Mutating a minibinder against a PsbP C-terminal domain-containing protein

The target is a PsbP C-terminal domain-containing protein from a Planctomycetota bacterium.

Target sequence: MRKARLLFVVFTLLIGCGGSPPGVTEGLGFAIRMPPGWEIKQCNDDVVVALQPKESKDDNFRENVSVVVEDVKEGTELDEYVKRRVRDMKRLSEEFYLWGNSRATLDGMPARRLVYSITFAGIRCKCLAFIALRGSHGYVLTCAAQPHRFDQLFPMFKKCVESFRFK

Starting binder, 87 residues: MDRRDAAFERLDELTRSFAPILGSEEAARLLARVAVEFYRADDDDDDDDDVERIARRVAREIVKQHPDLSPSIILEMLLQFLRALSQ

Backbone model:
């Protein structure tokens, strides 16, 4: 076996092992399978957004799934973290309705499941969010849609949530 | 380095990181300035309805200029700026 062929095979395998599997998006301490065909925007390891392709030029809301990782103070309680985020969303939004706030899991870790509606920047949307703490990091997975599309997209949002893994 | 300088350095890092998602550095800087105004108002323990109106107006202008952006993403980026200032 020639060294060049062996090196080429090893290089190919390392690229395949070092990169994300097809359909999987990775960030700081997580991996998720975003909806097929959605546009992925990722500026660093902390923020990943998947956006639904536009249906027309007049479409002024793109449904999305996002994962945000942020630093939290050591010893922060999950309920306190969630309350602060809800408070801040209420202050910044024109309208805010919290439809659900329940215990859940995210990849087997304790989480809070929120269902809420907001009006922000003059546009109303409905959201499904999962919030968890791991180490010194807060993880916020948010699925957002216009209210009349939310139920239609909910099965796909559920699949995204179920695909989430801590690394 | 004091906490204020560290907070503004984190804000600068977030501004550069969010520019691709928000569609421009100008949009990211506008949101960062809004976050600073919210931080100052909250620190003074005054509810300033003008700051909230300014934040909503800036967000509407960003959406108008960048119609690919979802309002939920703009809100999340604004929350990230606020978190950076409070650390």
């Amino acid at each position: 076996m020639r060294k060049a062929r062996l090196l080429f095979v090893v290089f190919t395998l390392l690229i395949g092992c070092g990169g994300s599997p097809p359909g999987v998006t990775e960030g700081l301490g997580f991996a998720i399978r975003m909806p097929p065909g959605w546009e992925i925007k990722q500026c660093n390891d902390d923020v990943v957004v998947a956006l639904q392709p536009k249906e027309s030029k007049d479409d002024n809301f793109r449904e999305n799934v996002s994962v945000v990782v942020e630093d939290v103070k050591e010893g922060t309680e999950l309920d306190e973290y969630v309350k602060r985020r809800v408070r801040d969303m209420k202050r910044l939004s024109e309208e805010f309705y919290l439809w659900g706030n329940s215990r859940a899991t995210l990849d087997g870790m304790p989480a809070r499941r929120l269902v809420y509606s907001i009006t922000f920047a003059g546009i109303r949307c409905k959201c499904l969010a999962f919030i968890a703490l791991r180490g010194s990091h807060g993880y916020v997975l948010t699925c957002a849609a216009q209210p009349h599309r939310f139920d239609q997209l909910f099965p796909m949002f559920k699949k995204c949530v179920e695909s989430f893994r801590f690394k | 380095m004091d906490r204020r300088d560290a907070a503004f350095e984190r804000l600068d890092e977030l501004t550069r990181s969010f520019a691709p998602i928000l569609g421009s550095e100008e949009a990211a800087r506008l949101l960062a300035r809004v976050a600073v105004e919210f931080y100052r108002a909250d620190d003074d323990d005054d509810d300033d309805d003008d700051v909230e109106r300014i934040a909503r107006r800036v967000a509407r202008e960003i959406v108008k200029q960048h119609p690919d952006l979802s309002p939920s993403i703009i809100l999340e980026m604004l929350l990230q700026f606020l978190r950076a200032l409070s650390q």

All structures and outcomes described here were predicted by computation, and none was measured experimentally.

The first trial, E52L/L79M, gave stronger predicted binding than the starting design. In binder helix 4, L79 had rested against target D88, whereas methionine also reached R85 and M89 on the same target helix. Its longer, flexible side chain probably fitted that surface better. L52, in helix 3, made no lasting contact, though neither mutation was tested alone. This variant became the template.

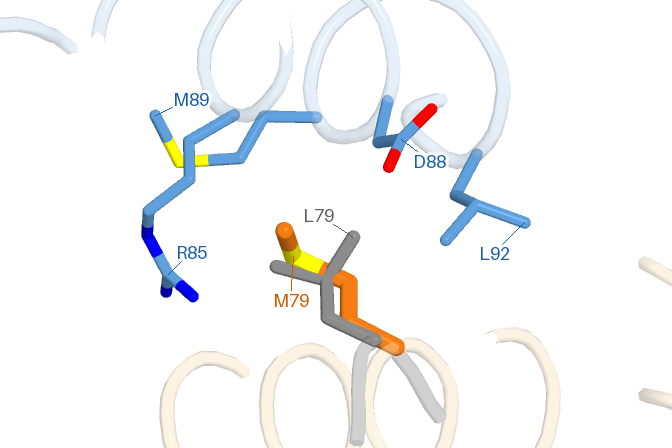
L79M beside target R85, D88, M89 and L92, with the old side chain gray, the new one orange and target residues blue, as in all close-ups. Throughout, dashed lines are the polar contacts of just the one model drawn; only those that persist from model to model count as bonds in the text.

V63K/I73K was a far poorer predicted binder, and the variant could not be placed reliably on the target. Binder V63 had touched target A121, and I73 in helix 4 had lain against V49 and N64 on the target's strands. Burying charges at these largely nonpolar contacts would plausibly be costly.

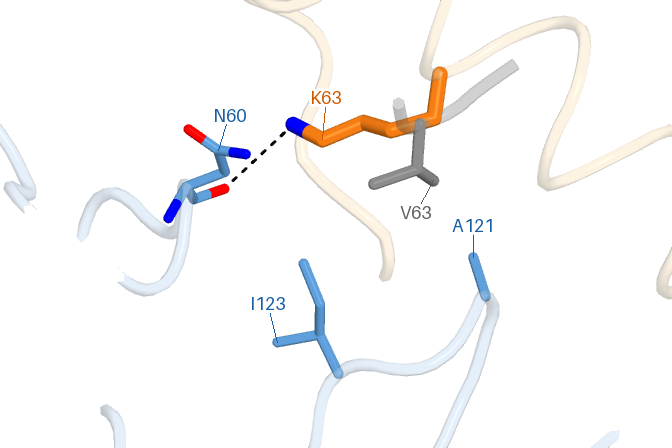
V63K with target N60, A121 and I123.

With F38I/R60M/M77K, predicted binding was reduced. In binder helix 2, F38 had covered target L92 and made a backbone hydrogen bond to R91, and the smaller isoleucine kept neither contact. M60 exchanged the arginine's salt bridge with target E94 for contact with F120, while K77 only brushed target C43 and N44. The new nonpolar contact apparently did not repay the losses.

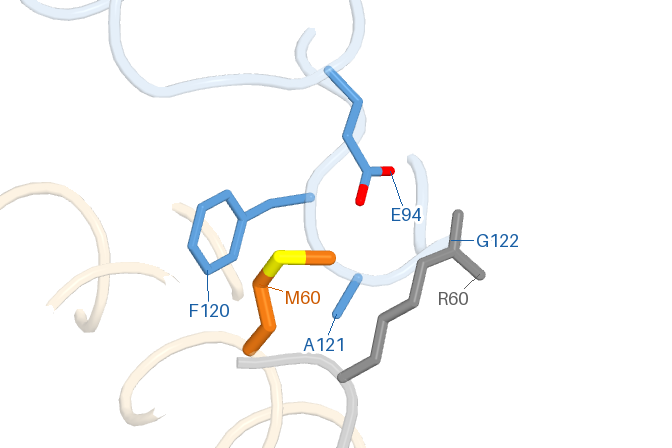
R60M with target E94, F120, A121 and G122.

Predicted binding was much weaker for I73F/M77E/L82V. The ring of F73 lay against target C43 and V47 instead of V49 and N64, suggesting that it did not fit the isoleucine's site. E77 brought a charge close to nonpolar target V47, while V82 still touched target L92. Binder F38 also lost its hold on the target helix.

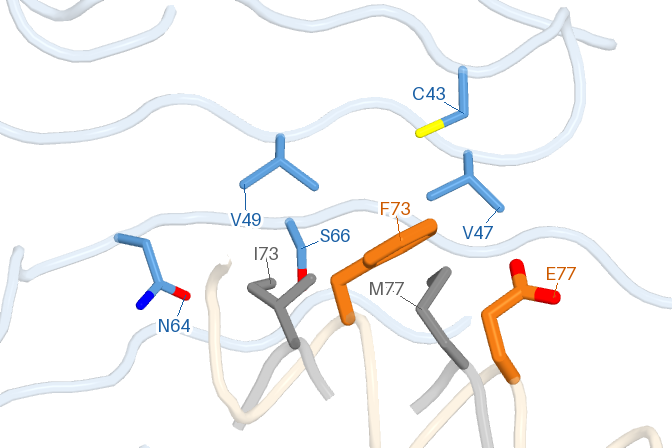
I73F and M77E with target C43, V47, V49, N64 and S66.

R56E/V63S/L75I greatly reduced predicted binding, and the binder settled in a different pose. L75 in helix 4 had sat against target L92 and F120, but I75 faced V47 and V68. E56 lay by target C43, without the arginine's hydrogen bond to the R91 backbone, and S63 left target A121. Isoleucine branches nearer the backbone than leucine and may have fitted poorly, although any of the mutations could have driven the shift.

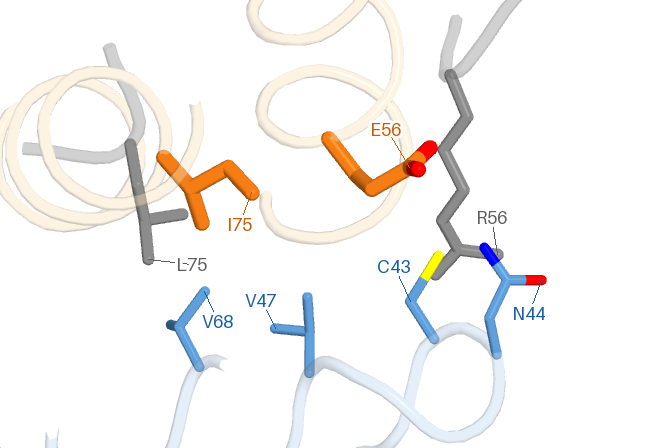
L75I and R56E with target C43, N44, V47 and V68, the old binder laid onto the new pose.

F18V/I73L/Q80N made a poorer predicted binder. V18 in helix 1 only grazed target C43, which the phenylalanine had covered. L73 kept target V49 but lost N64, and N80 lacked the glutamine's hydrogen bond to target E70. These substitutions were chemically mild, so reach and shape seemed to matter along the strands.

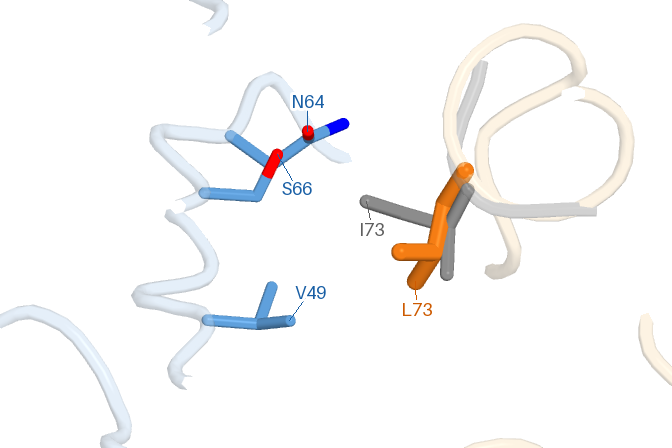
I73L with target V49, N64 and S66.

The R60K/I73Y trial gave far weaker predicted binding. K60 preserved both the salt bridge to target E94 and the contact with A121. Y73, however, touched target V47 and V49 and lost N64, much as phenylalanine had. That made the bulky ring the likelier cause.

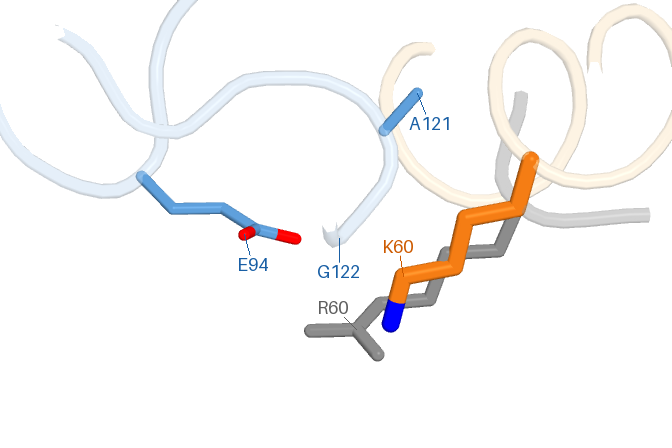
R60K with target E94, A121 and G122.

For S70K/I73K, predicted binding was sharply reduced, and no dependable pose emerged. Binder S70, in the loop before helix 4, had hydrogen-bonded to target N64, which I73 also touched. Both variants carrying K73 thus lacked a reliable placement, pointing to a poor tolerance of charge there.

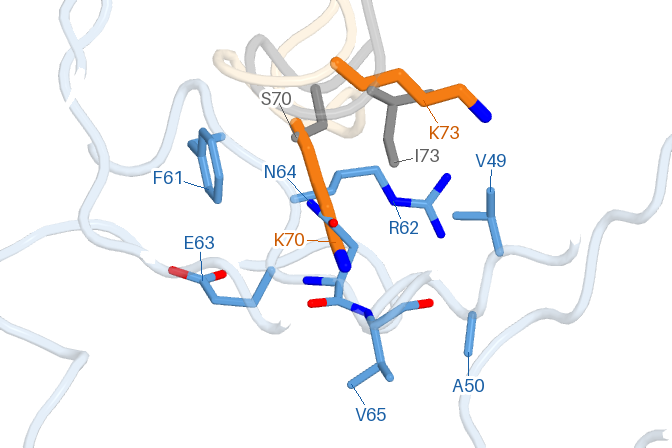
S70K and I73K with target V49, F61, R62 and N64, the variant laid onto the template's pose.

S17D/S86R improved predicted binding. S86, near the end of binder helix 4, had made no lasting contact, whereas arginine formed a salt bridge with target D88, despite lying near the positive R91. D17 in helix 1 gave up the serine's hydrogen bond to target N44, while binder P20 gained a backbone hydrogen bond to K41. The new charge pair may have driven the gain, and both mutations entered the template.

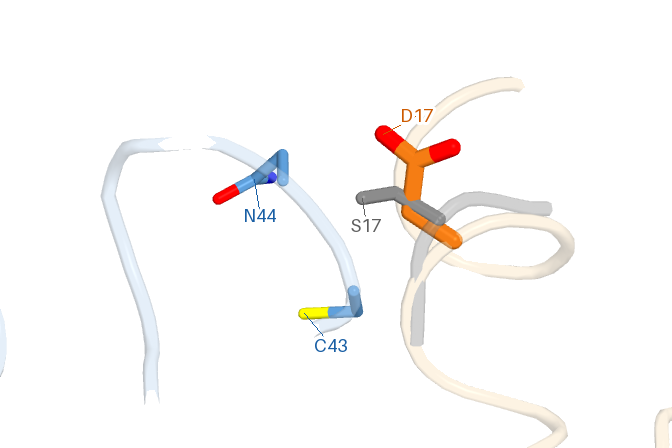
S17D with target C43 and N44.

Predicted binding became weaker with A41V/S70N. Binder position 41 hardly reached target R91 with either side chain. N70 kept the hydrogen bond to target N64, added another to the R62 backbone and touched F61. Elsewhere, binder P20 and F38 lost their backbone hydrogen bonds, so a richer local network may have come at the expense of the overall fit.

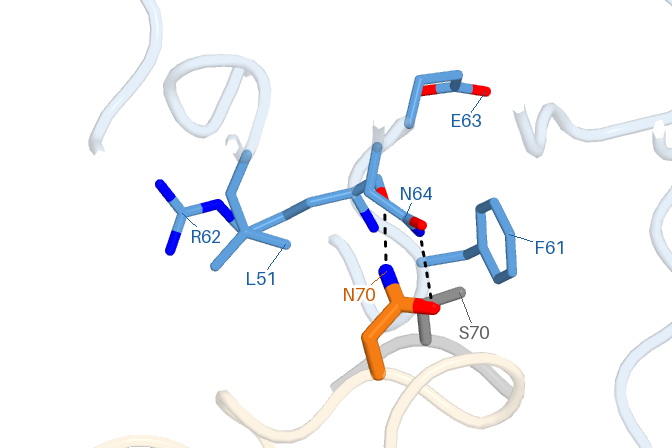
S70N with target L51, F61, R62, E63 and N64.

P20K/M77N also yielded a poorer predicted binder. K20 leaned on target C43 without the proline's backbone hydrogen bond to K41, and N77 lost the methionine's faint contact with target V47. Binder P71 also came away from target F120 and C125. Replacing the rigid proline in helix 1 might have altered how the binder sat.

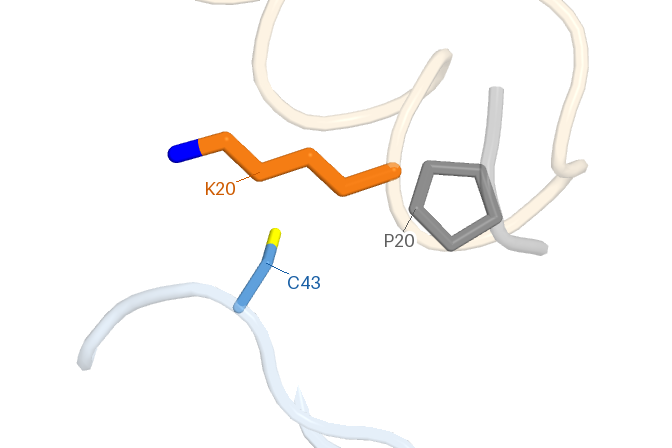
P20K with target C43.

D42E/L75F/R83M left predicted binding far weaker and changed the pose. L75 had been nestled among target M89, L92, I118 and F120, whereas F75 lay against V47 and V68. E42 lost the aspartate's salt bridge to target R91, and M83 moved from target E70 and D71 to L51. The displacement resembled that seen with I75, hinting that this pocket was selective for shape.

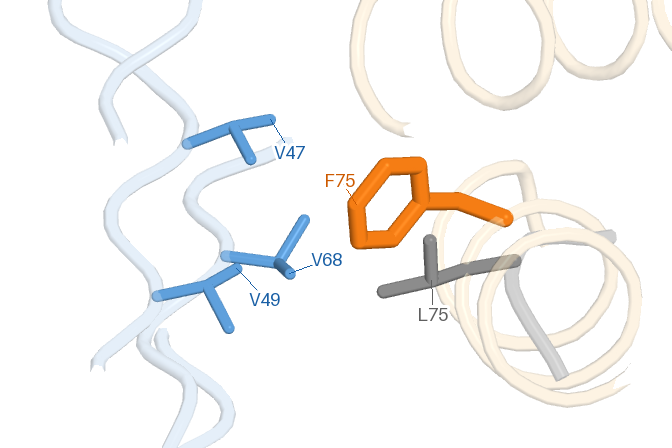
L75F with target V47, V49 and V68, the old binder laid onto the new pose.

Predicted binding was reduced by F18Y/E76L. Y18 kept target C43 and added V47. In helix 4, L76 still touched target V68 but could not make the glutamate's salt bridge to R85. That pairing may have been worth more than relief from the nearby negative charge of target E70.

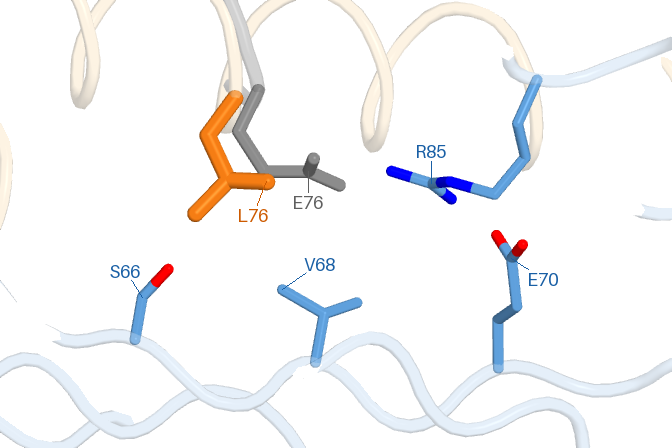
E76L with target S66, V68, E70 and R85.

L14Y/A59I/L82Y was a better predicted binder. Y82 in helix 4 retained the leucine's contact with target L92 and added a hydrogen bond to R91, a natural use for a ring with a polar tip. I59 in helix 3 kept target F120 but lost A121, and position 14 remained without lasting contact. Y82 offered the clearest explanation, though it was not isolated. All three mutations were carried forward.

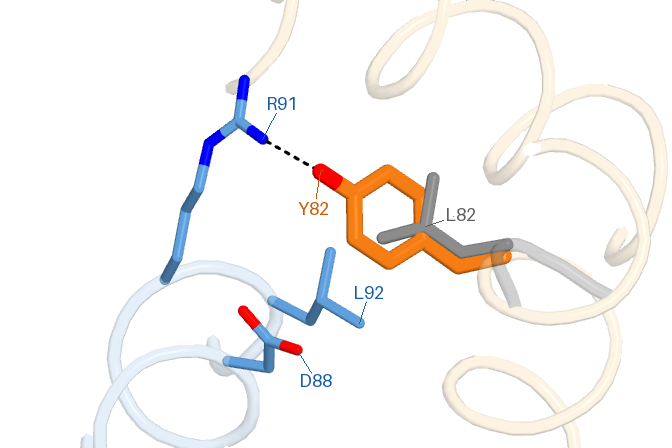
L82Y with target D88, R91 and L92.

With A7I/L75Y/M77L, predicted binding was greatly reduced. Y75 stayed near target M89, L92 and F120 and hydrogen-bonded to the M89 backbone, but lost I118. L77 rested on target V47, and I7 made no lasting contact. The new hydrogen bond probably did not compensate for putting a larger, more polar side chain in a hydrophobic pocket.

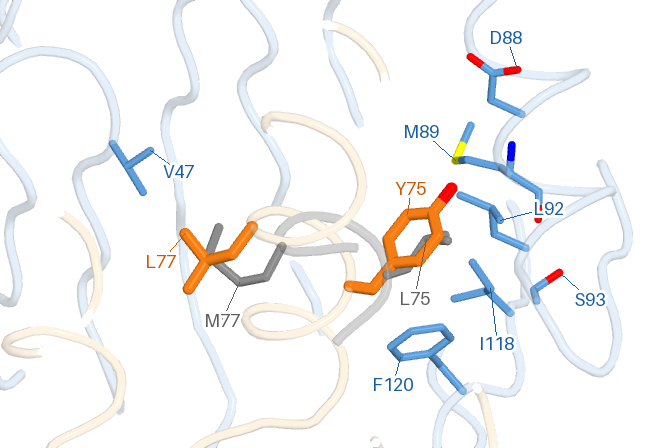
L75Y and M77L with target V47, M89, L92, I118 and F120.

The best design overall was therefore the template carrying L14Y/S17D/E52L/A59I/L79M/L82Y/S86R. It had a confidently modelled interface and much stronger predicted binding than the start.

Final sequence: MDRRDAAFERLDEYTRDFAPILGSEEAARLLARVAVEFYRADDDDDDDDDVLRIARRVIREIVKQHPDLSPSIILEMLMQFYRALRQ

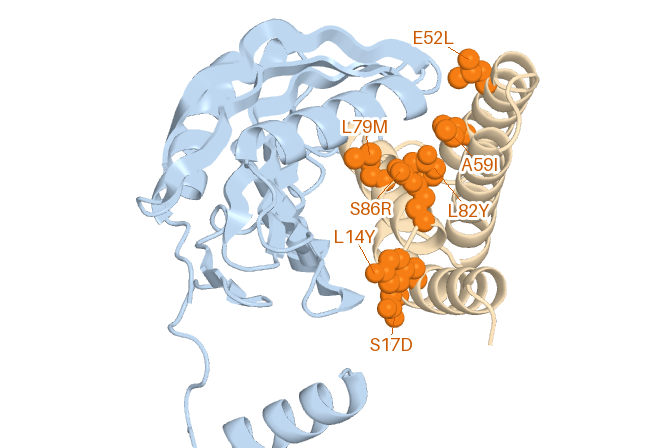
The whole final complex, with the target pale blue, the binder pale orange and side chains that differ from the start as orange spheres.

For this target, the predictions favored an interface carried by binder helix 4 and the loop leading into it. At its center, leucine at 75 filled the pocket of target M89, L92, I118 and F120, isoleucine at 73 met target V49 and N64, and proline at 71 lay among target F61, F120 and I123. Every variant at 73 or 75 had weaker predicted binding, although each carried other mutations too.

Along the target helix, the predictions favored a flexible methionine at binder position 79, aromatic rings at 38 and 82, and complementary charges: binder D42 with target R91, E76 with R85, and R86 with D88. On the strand side, the favored design kept binder S70 hydrogen-bonded to target N64, Q80 and R83 reaching target E70, and F18 and P20 by target C43 and K41. In helix 3, nonpolar I59 and V63 covered target F120 and A121.

The predictions argued against charge at binder position 73, rings or altered branching at 73 and 75, and shorter side chains at 18, 38 and 80. No variant that replaced M77 helped either. Added contacts tended to be favored at the rim of the interface, with the hydrophobic center left intact.